The target was a YCII-related domain-containing protein.

Target sequence: MTQYLLAVHHSEDDETPSPDEMQKAYRQVDEFNKELQASGAWVFAGGLHPPSSATVVRSQGGDVLTTDGPFAETKEQLGGFWIIEVADLDAALSWAGKASAACMGPVEVRPFQEEPDA

Starting minibinder: GLSARDYYYIFLGLMFFMAEARAEFRRLLERNISDPEEFEREMREFEEEEEEIMDEFLDEMEEFLEEEERQ

All structures and effects on binding were computed, not measured, and may be mistaken.

The first trial, A19V, altered an alanine in the binder's first helix that lay against target Asn33 and Trp42 and hydrogen-bonded through its backbone to Gln37. Computed binding went down, so the starting design remained the template, the best design so far. Valine kept only the Asn33 contact, and binder Glu20 and Arg22 lost hydrogen bonds, suggesting too little room for a branched side chain.

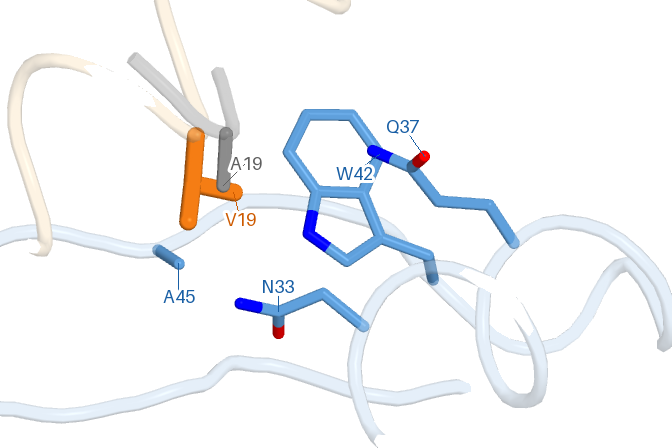
A19V beside Asn33, Gln37 and Trp42, with the old side chain gray, the new one orange and target residues blue. Each close-up shows one of several predicted models, with close polar atoms joined by dashes; a bond that most other predictions lack is treated as absent in the text.

M15L replaced a first-helix methionine resting on target Tyr26 and Val29. It was predicted to be harmful and was dropped. Leucine touched the same residues, although binder Tyr8 lost contact with target His10; the local contacts offered no explanation.

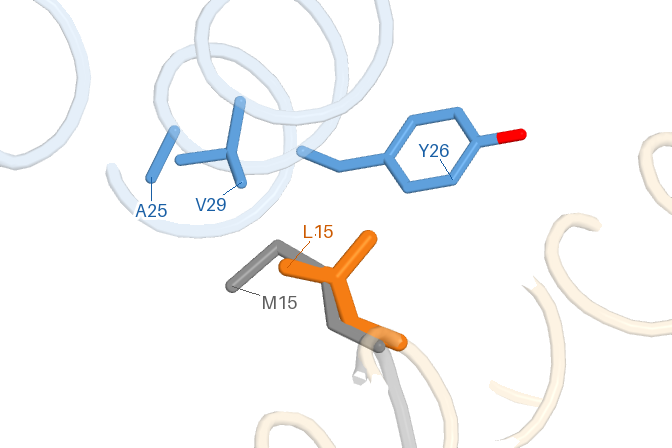
M15L near target Ala25, Tyr26 and Val29.

E20Q removed the charge from a first-helix glutamate that hydrogen-bonded to target Trp42 and leaned on Phe44. The modelled interaction got stronger, and this design became the template. Glutamine kept both contacts and added a hydrogen bond to the backbone of target Ala45. Its amide can donate hydrogen bonds as well as accept them, which probably suited this strand better than a carboxylate did.

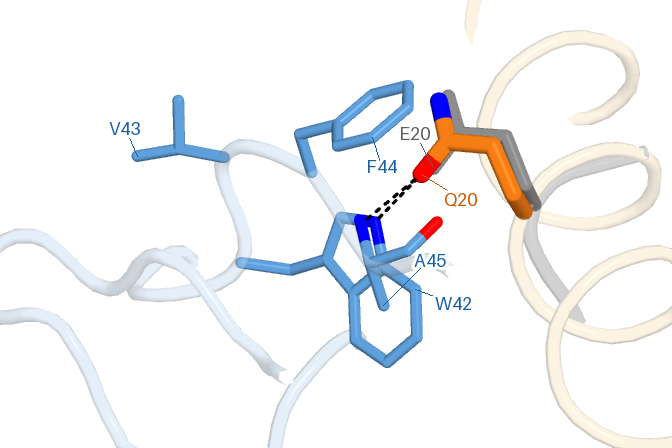
E20Q with target Trp42, Phe44 and Ala45.

In M18L, the original first-helix methionine touched target Tyr26. The change was predicted to be harmless but was not kept. Leucine only grazed the ring, so that contact seemed to contribute little.

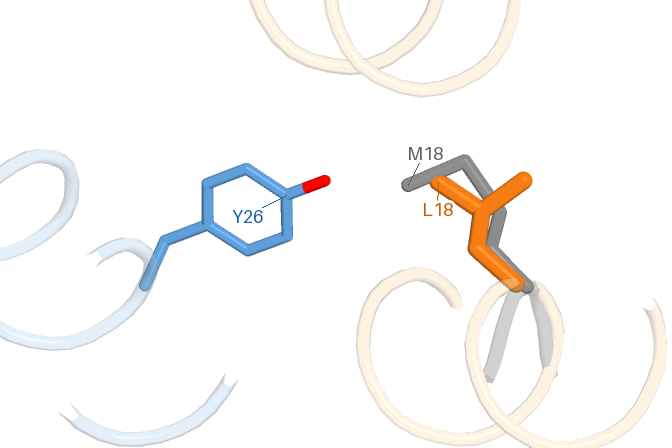
M18L next to target Tyr26.

M15L was then tried on the Gln20 template, where the methionine still met target Tyr26 and Val29. Computed binding went down, and methionine stayed. Leucine preserved both contacts, while binder Met61 parted from target Pro19. The cause remained unclear.

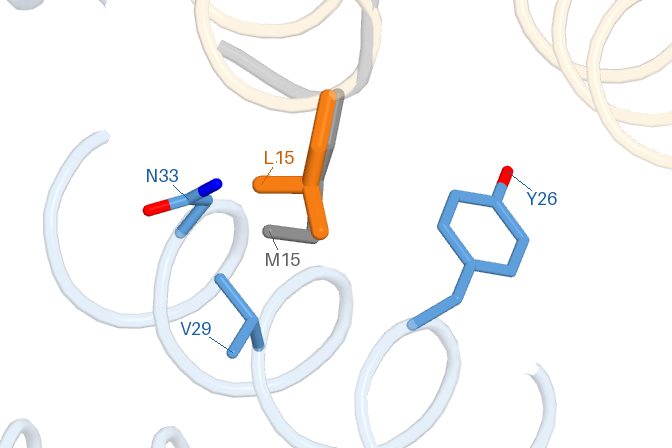
M15L among target Tyr26, Val29 and Asn33.

L58F/M61Y put aromatic rings on the second helix, where Leu58 had touched target Met22 and Gln23, and Met61 had touched target Pro19 and Met22. The pair was predicted to be advantageous and entered the template. With the old contacts intact, Phe58 also reached target Tyr26, and Tyr61 hydrogen-bonded to the backbone of target Pro17. Binder Arg5 and Tyr9 gained hydrogen bonds too. Broader coverage of the target helix and new polar anchoring may both have helped, but neither change was tested alone.

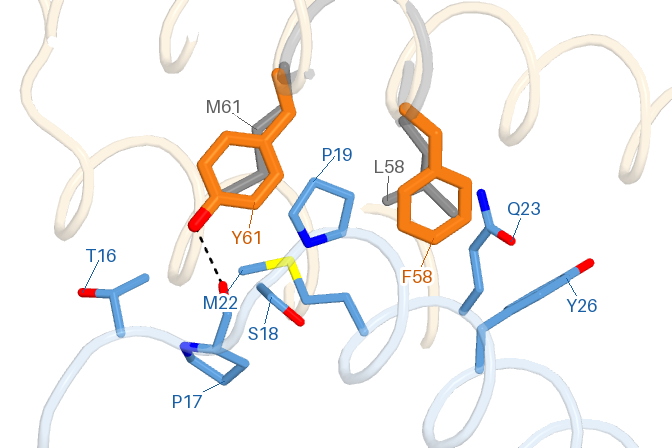
L58F/M61Y with target Pro17, Pro19, Met22, Gln23 and Tyr26.

S3T/F16M changed a loop serine with no lasting target contact and a first-helix phenylalanine lying across target strand residues Ala45 to Gly47 and Gly80 to Trp82. Computed binding held level, and the template stood. Thr3 stayed off the target, while Met16 retained Ala45, Gly46 and Trp82, apparently covering enough of this patch.

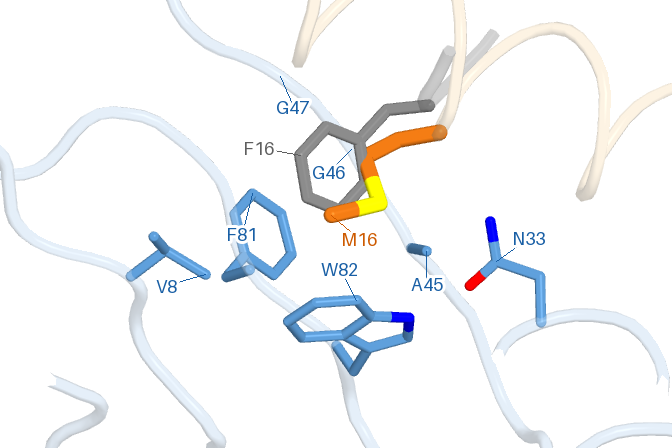
F16M over target Ala45, Gly46, Gly47, Phe81 and Trp82.

E50K reversed the charge of a second-helix glutamate that sat close to the similarly negative target Asp30. Computed binding went up, and the change was carried forward. Lys50 formed a salt bridge with Asp30, and binder Glu51 gained a hydrogen bond to target Tyr26. Turning repulsion into attraction probably outweighed the new like-charge approaches of Lys50 to target Lys34 and of binder Glu47 to Asp30.

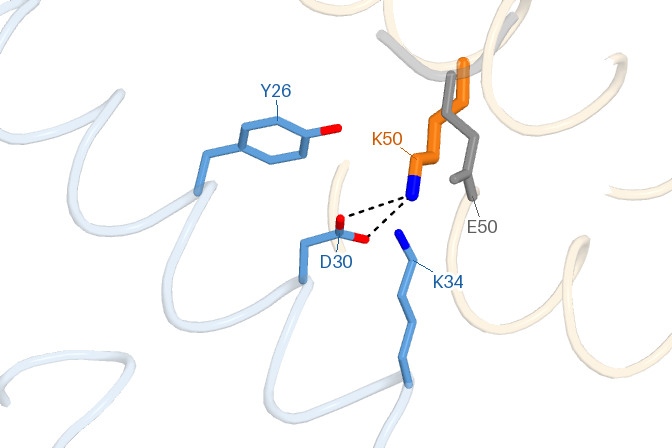
E50K near target Tyr26, Asp30 and Lys34.

M15L returned on the template carrying Gln20, Lys50, Phe58 and Tyr61, with methionine against target Tyr26 and Val29 as before. Here it was predicted to be tolerated, though it was not adopted. Leucine kept both partners, and nothing was lost elsewhere. Its earlier cost may therefore have depended on the surrounding interface.

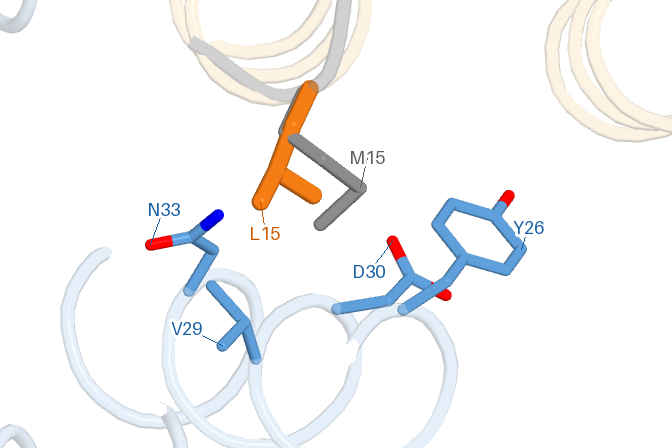
M15L beside target Tyr26, Val29, Asp30 and Asn33.

A19G removed the binder methyl group that nestled against target Asn33 and Trp42. The modelled interaction was essentially unchanged, and alanine was retained. Glycine gave up those contacts but kept the backbone hydrogen bond to target Gln37. Together with the valine result, this suggested that smallness mattered more than the methyl contacts.

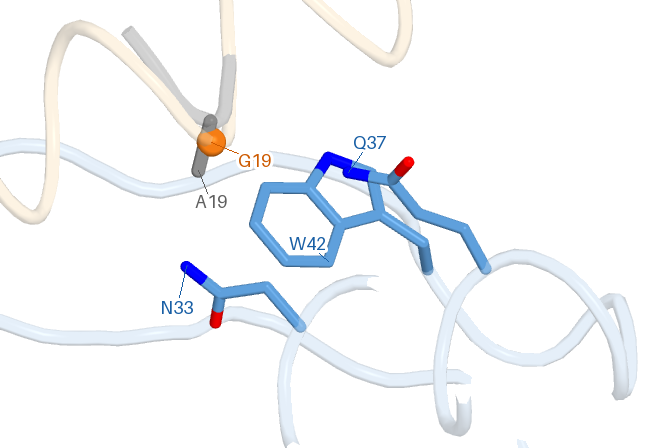
A19G with target Asn33, Gln37 and Trp42.

F16M/A19G replaced both the ring on the target's strands and the methyl beside target Asn33 and Trp42. Computed binding hardly moved, leaving the template as it was. Met16 reached all of phenylalanine's partners, and Gly19 kept its backbone bond to target Gln37. A flexible hydrophobic chain seemed able to stand in for the ring.

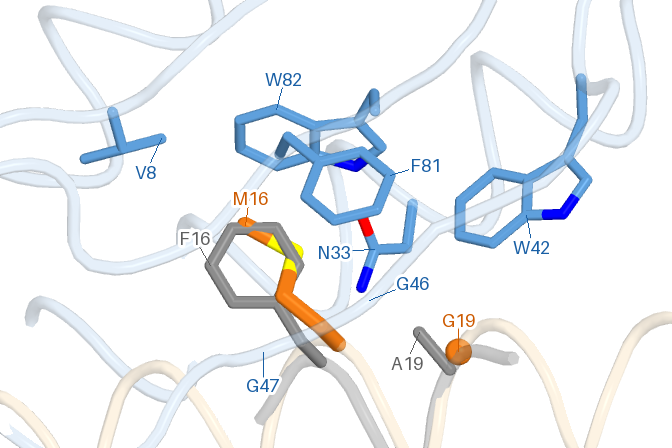
F16M/A19G near target Asn33, Trp42, Gly46, Gly47 and Trp82.

F16N put a short amide in place of the same ring, which spanned target Ala45 to Gly47 and Gly80 to Trp82. This was predicted to be damaging and was discarded. Asparagine touched only Gly46, and binder Tyr8, Tyr9 and Leu12 also lost contacts. Glycines leave a strand's surface open, and asparagine was probably too small and polar to cover it as phenylalanine or methionine had.

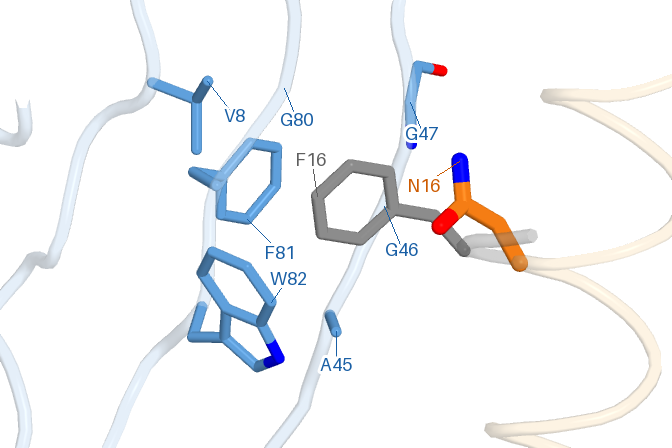
F16N over target Ala45 to Gly47 and Gly80 to Trp82.

Y8I/R22Q altered two first-helix sites: Tyr8 lay against target His10, Pro17 and Met22, while Arg22 touched target Lys34 and hydrogen-bonded to Gln37. The pair was predicted to be harmless and was not carried forward. Ile8 lost Met22, and Gln22 made no persistent contact. New contacts from binder Tyr9 to target His10, Gln77 and Gly79 may have compensated.

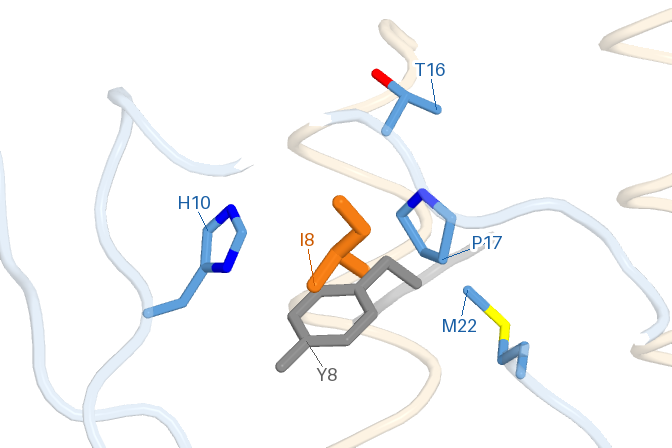
Y8I among target His10, Thr16, Pro17 and Met22.

M18F changed a binder methionine that by now had no stable contact with the target. Computed binding stayed about the same, and the template was retained. Phenylalanine found no partner either, consistent with a peripheral position.

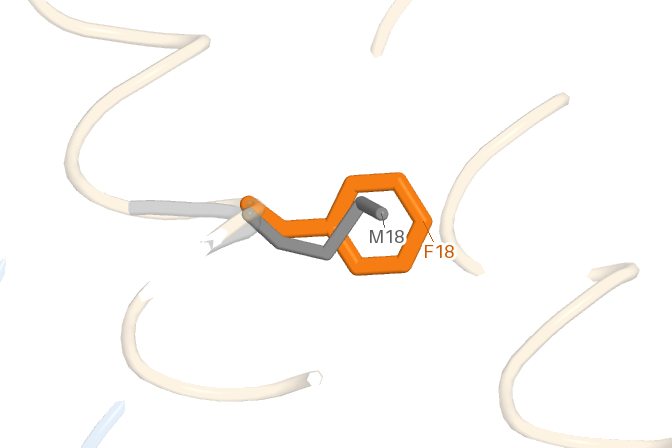
M18F, with no target residue near enough to draw.

E42V replaced a second-helix glutamate that did not engage the target. The modelled interaction got neither stronger nor weaker, and glutamate stayed. Valine also remained out of contact, which probably explained the indifference.

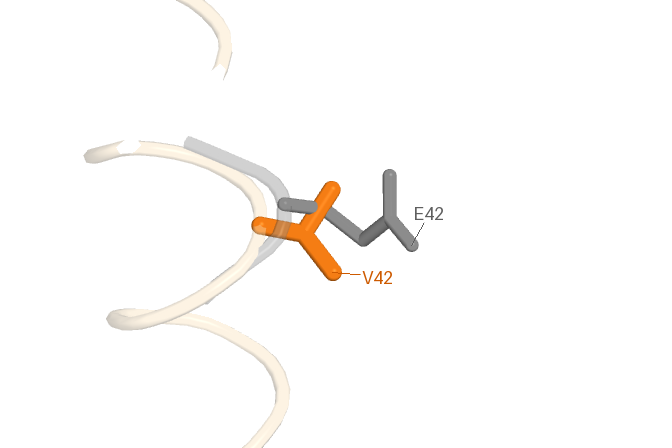
E42V, shown without any nearby target residue.

In R5L/M15L, the first-helix arginine had formed a salt bridge with target Glu12 and hydrogen bonds to His10 and the backbone of Glu12 and Asp14; the methionine had rested on target Tyr26 and Val29. The combination was predicted to be tolerated but was not adopted. Leu15 kept its partners, whereas Leu5 merely brushed target His10 and Thr16. Arginine's polar bonds perhaps brought little net benefit because water competed for the same loop.

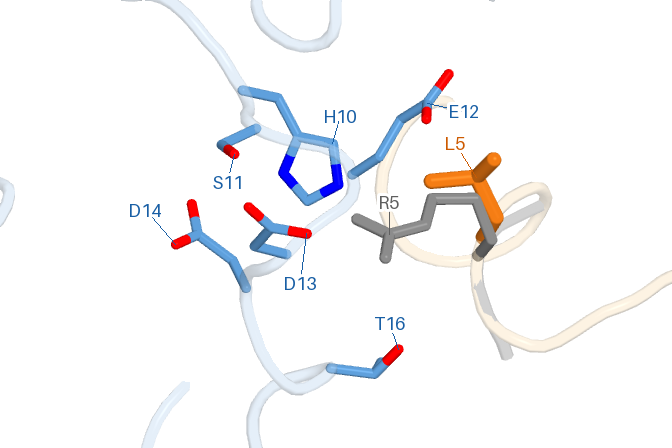
R5L beside target His10, Glu12, Asp14 and Thr16.

R5L/F16M exchanged that loop-binding arginine along with the phenylalanine on the target's strands. Computed binding was little altered, and the template stood. Leu5 scarcely reached target His10, while Met16 covered target Ala45 to Gly47 and Trp82. This again suggested that the arginine was dispensable and methionine adequate.

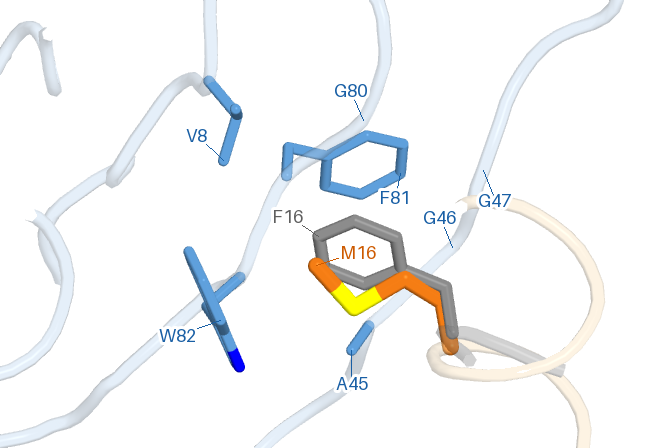
F16M with target Ala45 to Gly47 and Gly80 to Trp82.

The best design carried E20Q/E50K/L58F/M61Y. Its predicted binding was far better than that of the starting design, and its interface was modelled with confidence.

Final sequence: GLSARDYYYIFLGLMFFMAQARAEFRRLLERNISDPEEFEREMREFEEEKEEIMDEFFDEYEEFLEEEERQ

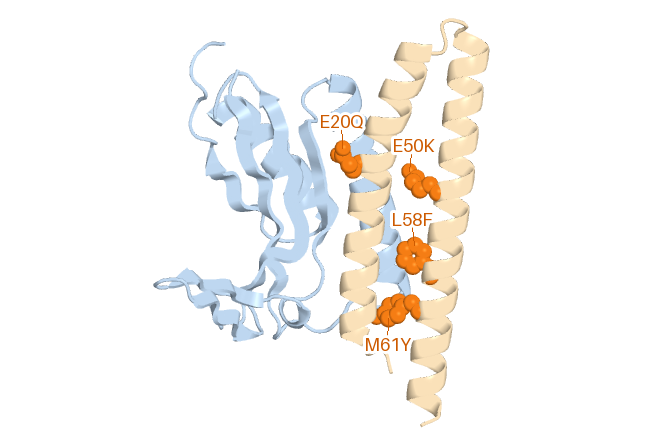
The final complex, with the target pale blue, the binder pale orange and side chains differing from the start as orange spheres.

The predictions favored a binder that covered two target surfaces with hydrophobic side chains. The glycine-rich strands called for a large nonpolar residue at binder position 16, either phenylalanine or methionine. Along the target helix from Pro19 to Val29, binder Phe58 and Tyr61 were favored as a pair, and methionine was the safer choice at 15, since leucine was harmful on earlier templates and merely neutral later. Around these patches, the predictions preferred alanine or glycine at binder position 19, glutamine at 20 to reach the target backbone, and lysine at 50 opposite target Asp30. Binder positions 3, 5, 8, 18, 22 and 42 accepted the replacements tried. The features to avoid, by these predictions, were a short polar residue at 16, branched bulk at 19 and a negative charge at 20 or 50.